An arginine projects from a helix of the actinomycete heme-degrading monooxygenase HmoA, offering both a positive charge and a long flank to lean on. The site around it, rich in charged residues, runs through a loop into a strand. The binder is a nanobody, numbered sequentially rather than by an antibody scheme.

Target: MGGSGKARVVFLIRIPRERTDEFLRAYDRIRYQVAEGVPGHLVDQVCRSATDPEQWLITSEWSSLAHFEAWERSSDHRELVKPMRECMTEARSLRFAVHEQTSARDRTPARAGAAERSDE

Starting nanobody: QVQLVESGGGSVQAGGSLRLSCAASGSVKILEVLGWFRQAPGKEREGVAALAIYDGTTYYADSVKGRFTVSLDNAKNTVYLQMNSLKPEDTALYYCAASWTDGGDQLDPKNYDYWGQGTQVTVSA

Modelled complex:
């Protein structure tokens, strides 16, 4: 099977334009505490829609779904994320098992003449 | 910002029925779980029933299974607690509560982020 037991969590949210700076400051206050202190947390991305300025996506990757679930149940989670949640008018959480993953930096440089690391 | 307003409390004889309502307003589309809690004088607040909004899964305390039913009217953003076969030990202040997430125990009040003011239910012997 593909994947390594990792999980991908997707949080689809709407944030009014007037609350955007408040939301980003709230994220900024906790982002490194979460990245450095929460077991199993691998990456966060906060993304804004290219076409709808009130539509955002927070996506995260975890060593396992169980790691994410433990974080979600913790009192630390509720306290830390509350200021961000208060900026939202809509939110939906989706949880996925990572089945397959491909990265450009995983390409095999086995081609003859491909000694350089250029992207040609 | 979510507001919850309960109604439908009152006094009833043992064996009777009541239906509680909780109207949710504000940013209700951030919510994932709606729950009913109760607190009798001198006791800790305890979970009674809960409903996961996304898939409709319901949760009940053992003491109320088969007697109480939780349901949701999505069009009205209103959750109900139908309480049948009421007993004096069901006497309590009943609270509506809501949570951003369905993680953890849905009958644990620590997992809830918004609370109503409560509505009194009194069951006479």
């Amino acid at each position: 099977m593909g994947g390594s037991g990792k999980a991908r969590v997707v949080f689809l949210i709407r944030i009014p334009r007037e609350r955007t700076d408040e939301f980003l400051r709230a994220y900024d206050r906790i982002r490194y505490q979460v990245a450095e202190g929460v077991p199993g947390h691998l990456v966060d991305q906060v993304c804004r829609s290219a076409t709808d300025p009130e539509q955002w996506l927070i996506t995260s990757e975890w060593s396992s779904l169980a790691h994410f679930e433990a974080w979600e149940r913790s009192s630390d989670h509720r306290e830390l994320v509350k200021p961000m949640r208060e900026c939202m008018t809509e939110a939906r959480s989706l949880r996925f098992a990572v089945h397959e993953q491909t990265s450009a930096r995983d390409r095999t440089p086995a081609r003859a003449g491909a000694a350089e690391r250029s992207d040609e | 910002q979510v507001q919850l307003v309960e109604s439908g409390g009152g006094s009833v004889q043992a064996g009777g029925s009541l239906r509680l309502s909780c109207a949710a307003s504000g940013s209700v589309k951030i919510l994932e779980v709606l729950g009913w809690f109760r607190q009798a004088p001198g006791k800790e607040r305890e979970g009674v029933a809960a409903l996961a909004i996304y898939d409709g899964t319901t949760y009940y305390a053992d003491s109320v299974k088969g007697r109480f039913t939780v349901s949701l009217d999505n069009a009205k953003n209103t959750v109900y607690l139908q309480m049948n076969s009421l007993k004096p030990e069901d006497t309590a202040l009943y609270y509506c509560a809501a949570s951003w997430t369905d993680g953890g125990d849905q009958l644990d009040p620590k997992n809830y982020d918004y609370w109503g003011q409560g509505t009194q239910v009194t069951v006479s012997a």

Nothing here was measured: every structure and outcome comes from computer prediction. Each mutant is built on and compared with the reference, the best design so far, initially the starting nanobody. Mutated residues belong to the nanobody, and the partners they touch, including that arginine, Arg78, belong to the target.

## Mutant 1

Isoleucine replaces Lys29 in CDR1, and lysine replaces Ser99 in CDR3. Lys29 rests against Glu90 and pairs backbones with Ala91, while Ser99 hydrogen-bonds to Arg78. Predicted affinity falls sharply. The mutant has no reliable docking position, so its contacts cannot be read, though a lysine near Arg78 could be repelled.

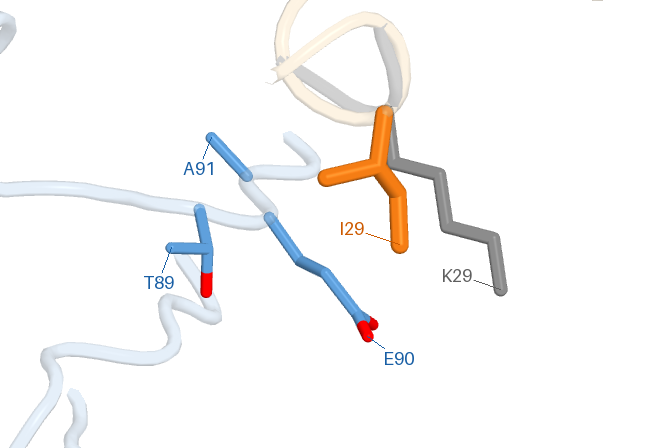
Isoleucine in place of Lys29, overlaid on the earlier pose near Thr89, Glu90 and Ala91, with old side chain gray, new orange and target blue. Dashes in these pictures mark polar contacts in a single prediction; only those that persist from model to model count as bonds in the text.

## Mutant 2

CDR3 takes alanine in place of Gly103, which grazes Glu72, Arg73 and Arg78, and tyrosine in place of Asn111, whose backbone bonds to Arg78. The mutant outperforms in silico and becomes the reference. Ala103 settles against Glu72 and Arg73, Tyr111 keeps the backbone bond, and the nanobody's Ser99 loses its bond to Arg78. Fuller contact with the helix may explain the gain.

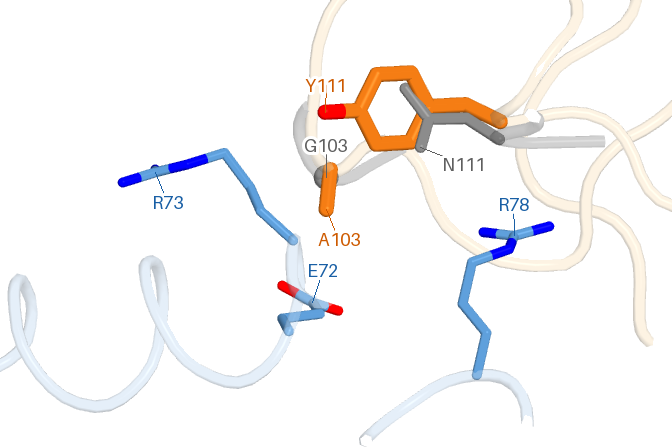
Alanine 103 and tyrosine 111 with Glu72, Arg73 and Arg78.

## Mutant 3

Histidine goes in for Ser27, which lies against Thr89, and valine for Tyr112, which only brushes Arg78. Predicted affinity rises, and both mutations carry forward. Their own contacts hardly change, but the nanobody's Tyr111 gains a hydrogen bond to the Arg73 backbone. Its Asp102 gives up both an Arg95 salt bridge and an awkward closeness to Glu72, and its Ala103 leaves Arg73. The benefit may therefore be indirect.

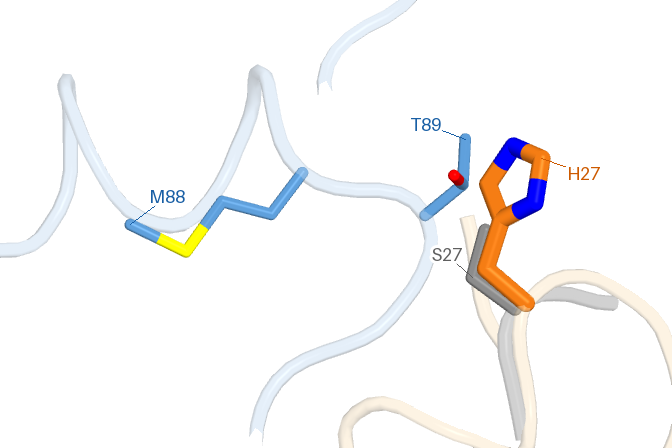
Histidine in place of Ser27, with Met88 and Thr89.

## Mutant 4

Glutamine replaces Tyr54, the CDR2 residue lying on Arg92, and tryptophan replaces Asp113, which forms a salt bridge with Arg78. This pair underperforms in silico. Gln54 merely skims the strand, Trp113 leans on Arg78 and Lys82, and the nanobody's Tyr111 loses its backbone bond to Arg78. Added bulk may be a poor substitute for charge pairing.

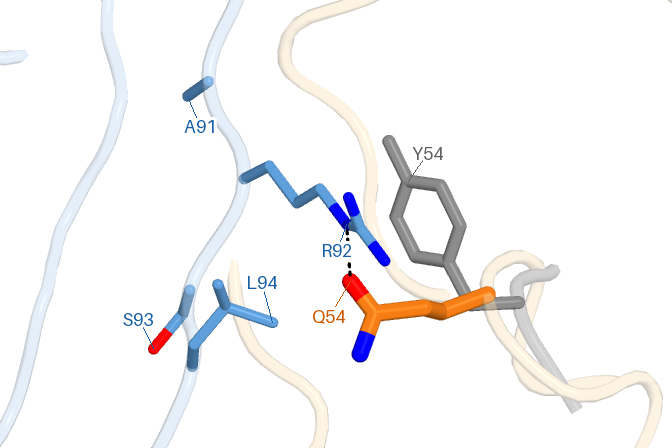
Glutamine in place of Tyr54, with Ala91 through Leu94.

## Mutant 5

Here arginine stands in for Ile30, which nestles against Met88, Thr89 and Glu90 and bonds through its backbone to Arg85. Tryptophan replaces Tyr111, a partner of Arg73 and Arg78. Predicted affinity falls steeply. Arg30 finds a salt bridge with Glu86 and backbone partners in Arg85 and Met88, but stops packing on Met88 and Thr89. Trp111 touches both its arginines without hydrogen-bonding. A new salt bridge apparently cannot repay these losses.

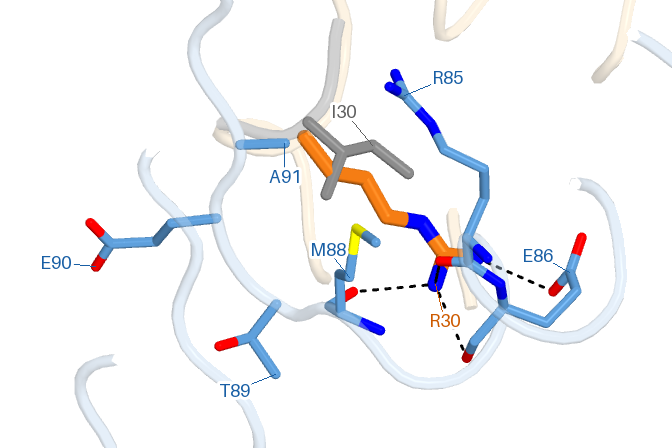
Arginine in place of Ile30, with Arg85, Glu86 and Met88 through Ala91.

## Mutant 6

Glutamine replaces His27, on Thr89, and leucine replaces Ile30, on Met88 through Glu90. In silico, the mutant underperforms. Both newcomers pack against the same partners, although position 30 loses its backbone bond to Arg85. Leucine branches farther from the backbone than isoleucine, so shape may matter as well as hydrophobicity.

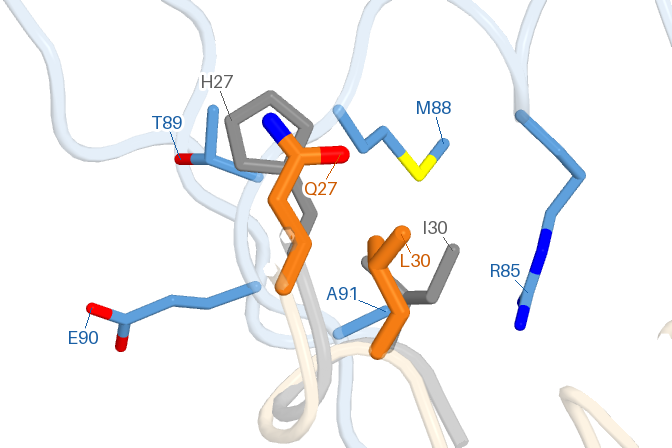
Leucine 30 and glutamine 27 with Arg85 and Met88 through Ala91.

## Mutant 7

This mutant has glycine in place of Tyr54, removing the ring against Arg92, and tyrosine in place of Asp102, which now has no lasting partner. Predicted affinity falls. Neither new residue holds on to the target, so lost contact with Arg92 is a plausible cause.

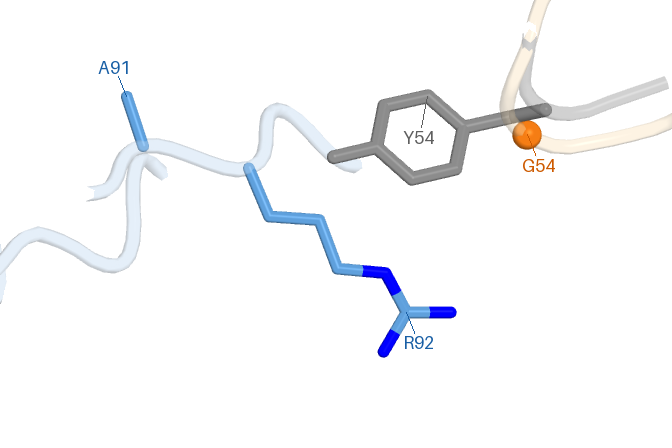
Glycine in place of Tyr54, with Ala91 and Arg92.

## Mutant 8

Glycine replaces Lys29, the partner of Glu90 and Ala91, while phenylalanine replaces Tyr54 on Arg92. The result underperforms in silico. Phe54 still covers Arg92, and Gly29 keeps the backbone bond to Ala91 but no longer rests on Glu90. The missing lysine or the missing tyrosine hydroxyl could be responsible.

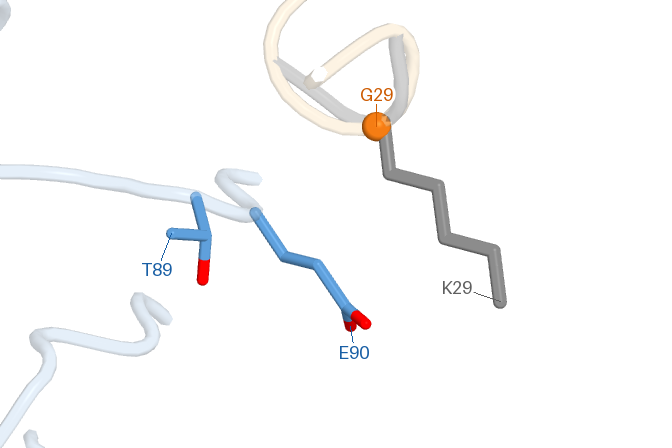
Glycine in place of Lys29, with Thr89 and Glu90.

## Mutant 9

Serine returns in place of His27, against Thr89. Aspartate replaces Tyr111, which lies along Arg78 and hydrogen-bonds with it and Arg73. Predicted affinity drops. Ser27 still touches Thr89, while Asp111 gains a salt bridge to Arg78 but loses the ring's packing and the Arg73 bond. Tyrosine's mix of ring and hydroxyl may suit this spot better than charge.

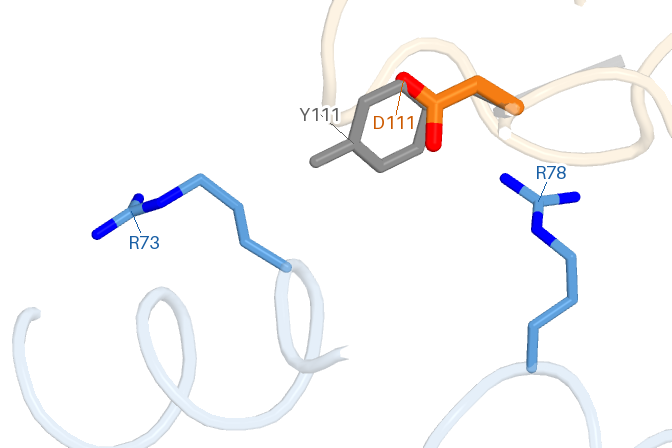
Aspartate in place of Tyr111, with Arg73 and Arg78.

## Mutant 10

Aspartate replaces Thr101, which hydrogen-bonds to Glu72, and glutamate replaces the unengaged Asp102. The pair outperforms in silico, making this the new reference. Asp101 forms a salt bridge with Arg78, while Glu102 finds no stable partner. That bridge probably outweighs the repulsion between Asp101 and nearby Glu72.

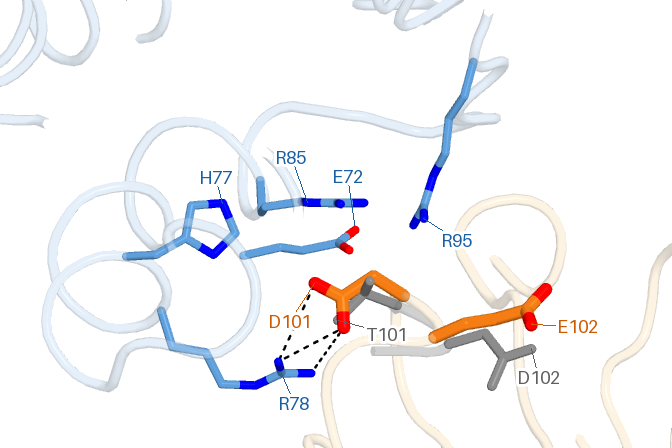
Aspartate 101 and glutamate 102 with Glu72, His77, Arg78, Arg85 and Arg95.

## Mutant 11

Serine takes over from Ile30, against Met88 through Glu90, and threonine from Gly104, which grazes Arg73. Predicted affinity falls. Ser30 makes backbone bonds with Arg85 and Thr89 but packs only on Glu90, and Thr104 scarcely reaches the helix. Even with a new bond from the nanobody's Tyr54 to Ala91, polar contacts seem not to replace isoleucine's fit.

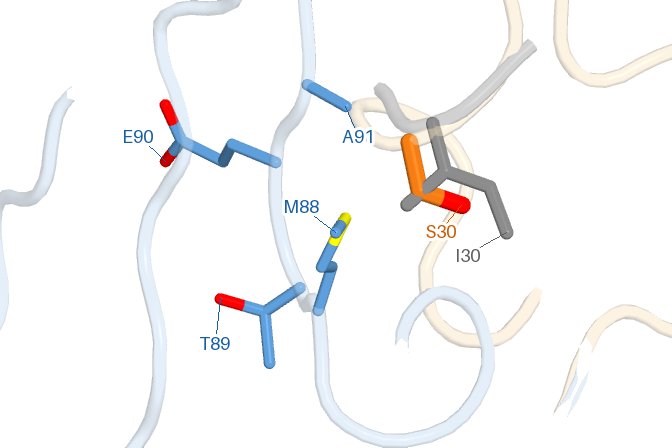
Serine in place of Ile30, with Met88 through Ala91.

## Mutant 12

Arginine replaces Tyr54, on Arg92, and alanine replaces Ser99, now only brushing Arg78. Predicted affinity is about level, and the reference stays. Arg54 bonds to the Ser93 backbone, perhaps offsetting the like charge of Arg92, while Ala99 remains marginal. A ring at 54 appears not to be essential.

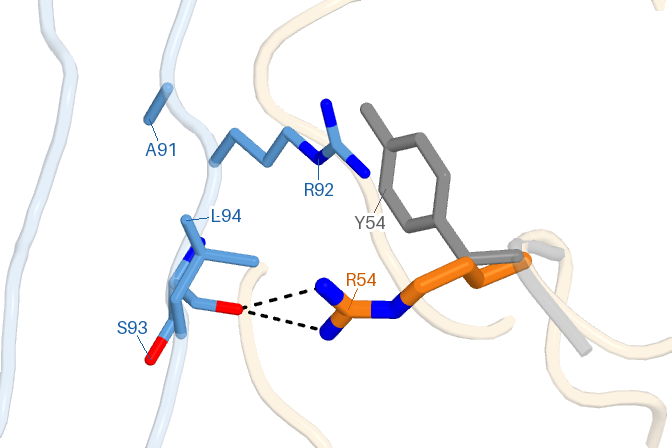
Arginine in place of Tyr54, with Ala91 through Leu94.

## Mutant 13

Serine goes in for Lys29, beside Glu90 and Ala91, with phenylalanine again in place of Tyr54, on Arg92. The mutant underperforms in silico. All those contacts survive, so they do not explain the decline. Lysine's charge near Glu90 may matter, but Phe54 is shared with mutant 8 and is equally suspect.

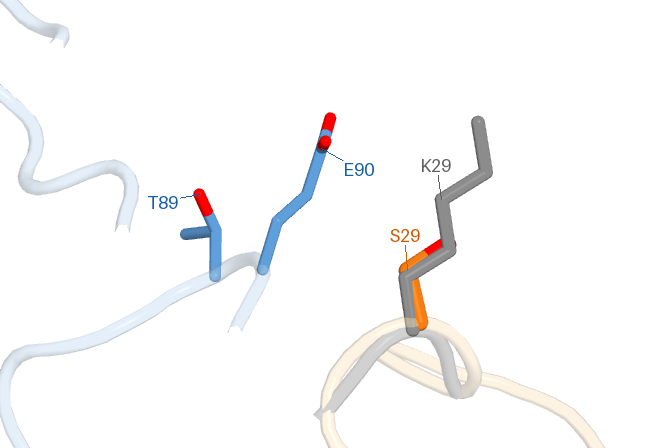
Serine in place of Lys29, with Thr89 and Glu90.

## Mutant 14

CDR1 receives glutamine in place of Ile30, packed on Met88 through Glu90, and arginine in place of Glu32, bonded to the Ser93 backbone. A large fall in predicted affinity follows. Gln30 makes only glancing contact, Arg32 bonds to Ala91 instead, and the nanobody's Lys29 loses its backbone pairing there. CDR1 seems to lose its seat on the strand.

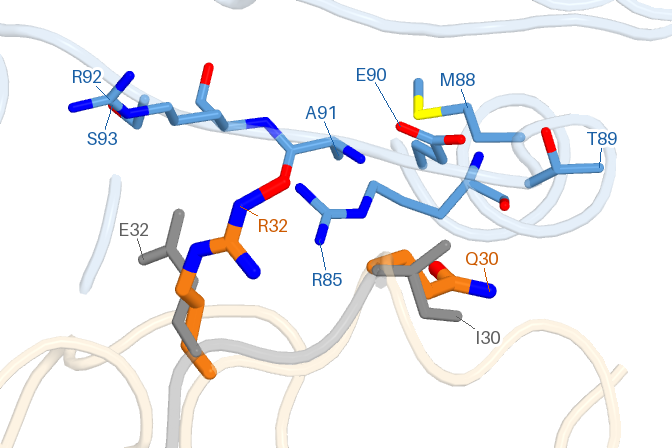
Glutamine 30 and arginine 32 with Arg85 and Met88 through Ser93.

## Mutant 15

Alanine again replaces Ser99, at the fringe of Arg78, and serine replaces the partnerless Glu102. Predicted affinity holds roughly steady, leaving the reference unchanged. Ala99 and Ser102 just graze Arg78 and Arg95, respectively. Glu102 looks dispensable, which points toward Asp101 as the useful mutation in mutant 10.

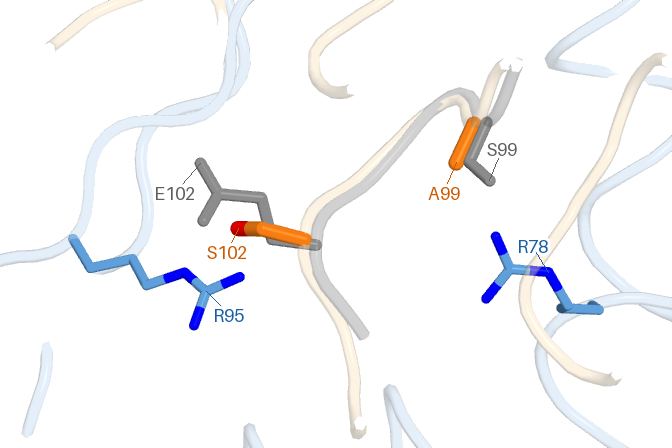
Alanine 99 and serine 102 with Arg78 and Arg95.

## Mutant 16

Methionine replaces Tyr54, on Arg92, and alanine replaces Asp101, salt-bridged to Arg78. This mutant underperforms by a wide margin in silico. Met54 leaves Arg92, and Ala101 holds Arg78 only through its backbone. The nanobody's Ala103 and Tyr111 also lose their contact with Glu72 and bond to Arg73, respectively. Loosening the helix and strand contacts together may explain the size of the fall.

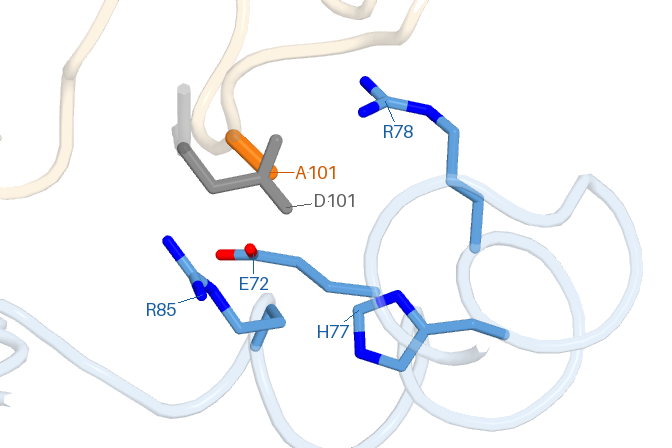
Alanine in place of Asp101, with Glu72, His77, Arg78 and Arg85.

## The resulting design

Mutant 10 is the best overall, with a confidently modelled interface and predicted affinity far above the start. It carries His27, Asp101, Glu102, Ala103, Tyr111 and Val112.

Final nanobody: QVQLVESGGGSVQAGGSLRLSCAASGHVKILEVLGWFRQAPGKEREGVAALAIYDGTTYYADSVKGRFTVSLDNAKNTVYLQMNSLKPEDTALYYCAASWDEAGDQLDPKYVDYWGQGTQVTVSA

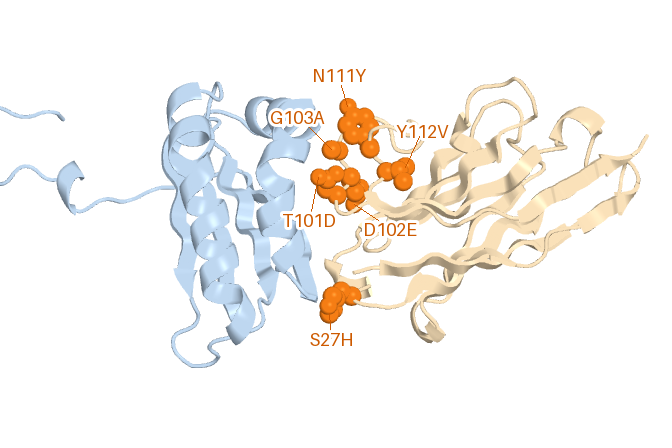
The final complex, with target pale blue, nanobody pale orange and side chains changed from the start as orange spheres.

On the helical side, the predictions favor surrounding the target's Arg78 with aspartates at nanobody positions 101 and 113 and a tyrosine at 111 that also reaches Arg73. Alanine at 103 fits against Glu72. The nanobody's Trp100, never mutated, lies on Lys82 and Arg85.

Along the loop and strand, they favor the nanobody's Ile30 against Met88 through Glu90, supported by His27 on Thr89, Lys29 on Glu90 and Ala91, and Glu32 at Ser93. Position 54 suits tyrosine against Arg92, with arginine apparently tolerated, while 99 and 102 accept small side chains.

Because mutations came in pairs, these individual preferences remain inferences. The predictions argue against removing the aspartates beside Arg78, shrinking Lys29, or trading the fit of Ile30 or Tyr111 for a new salt bridge.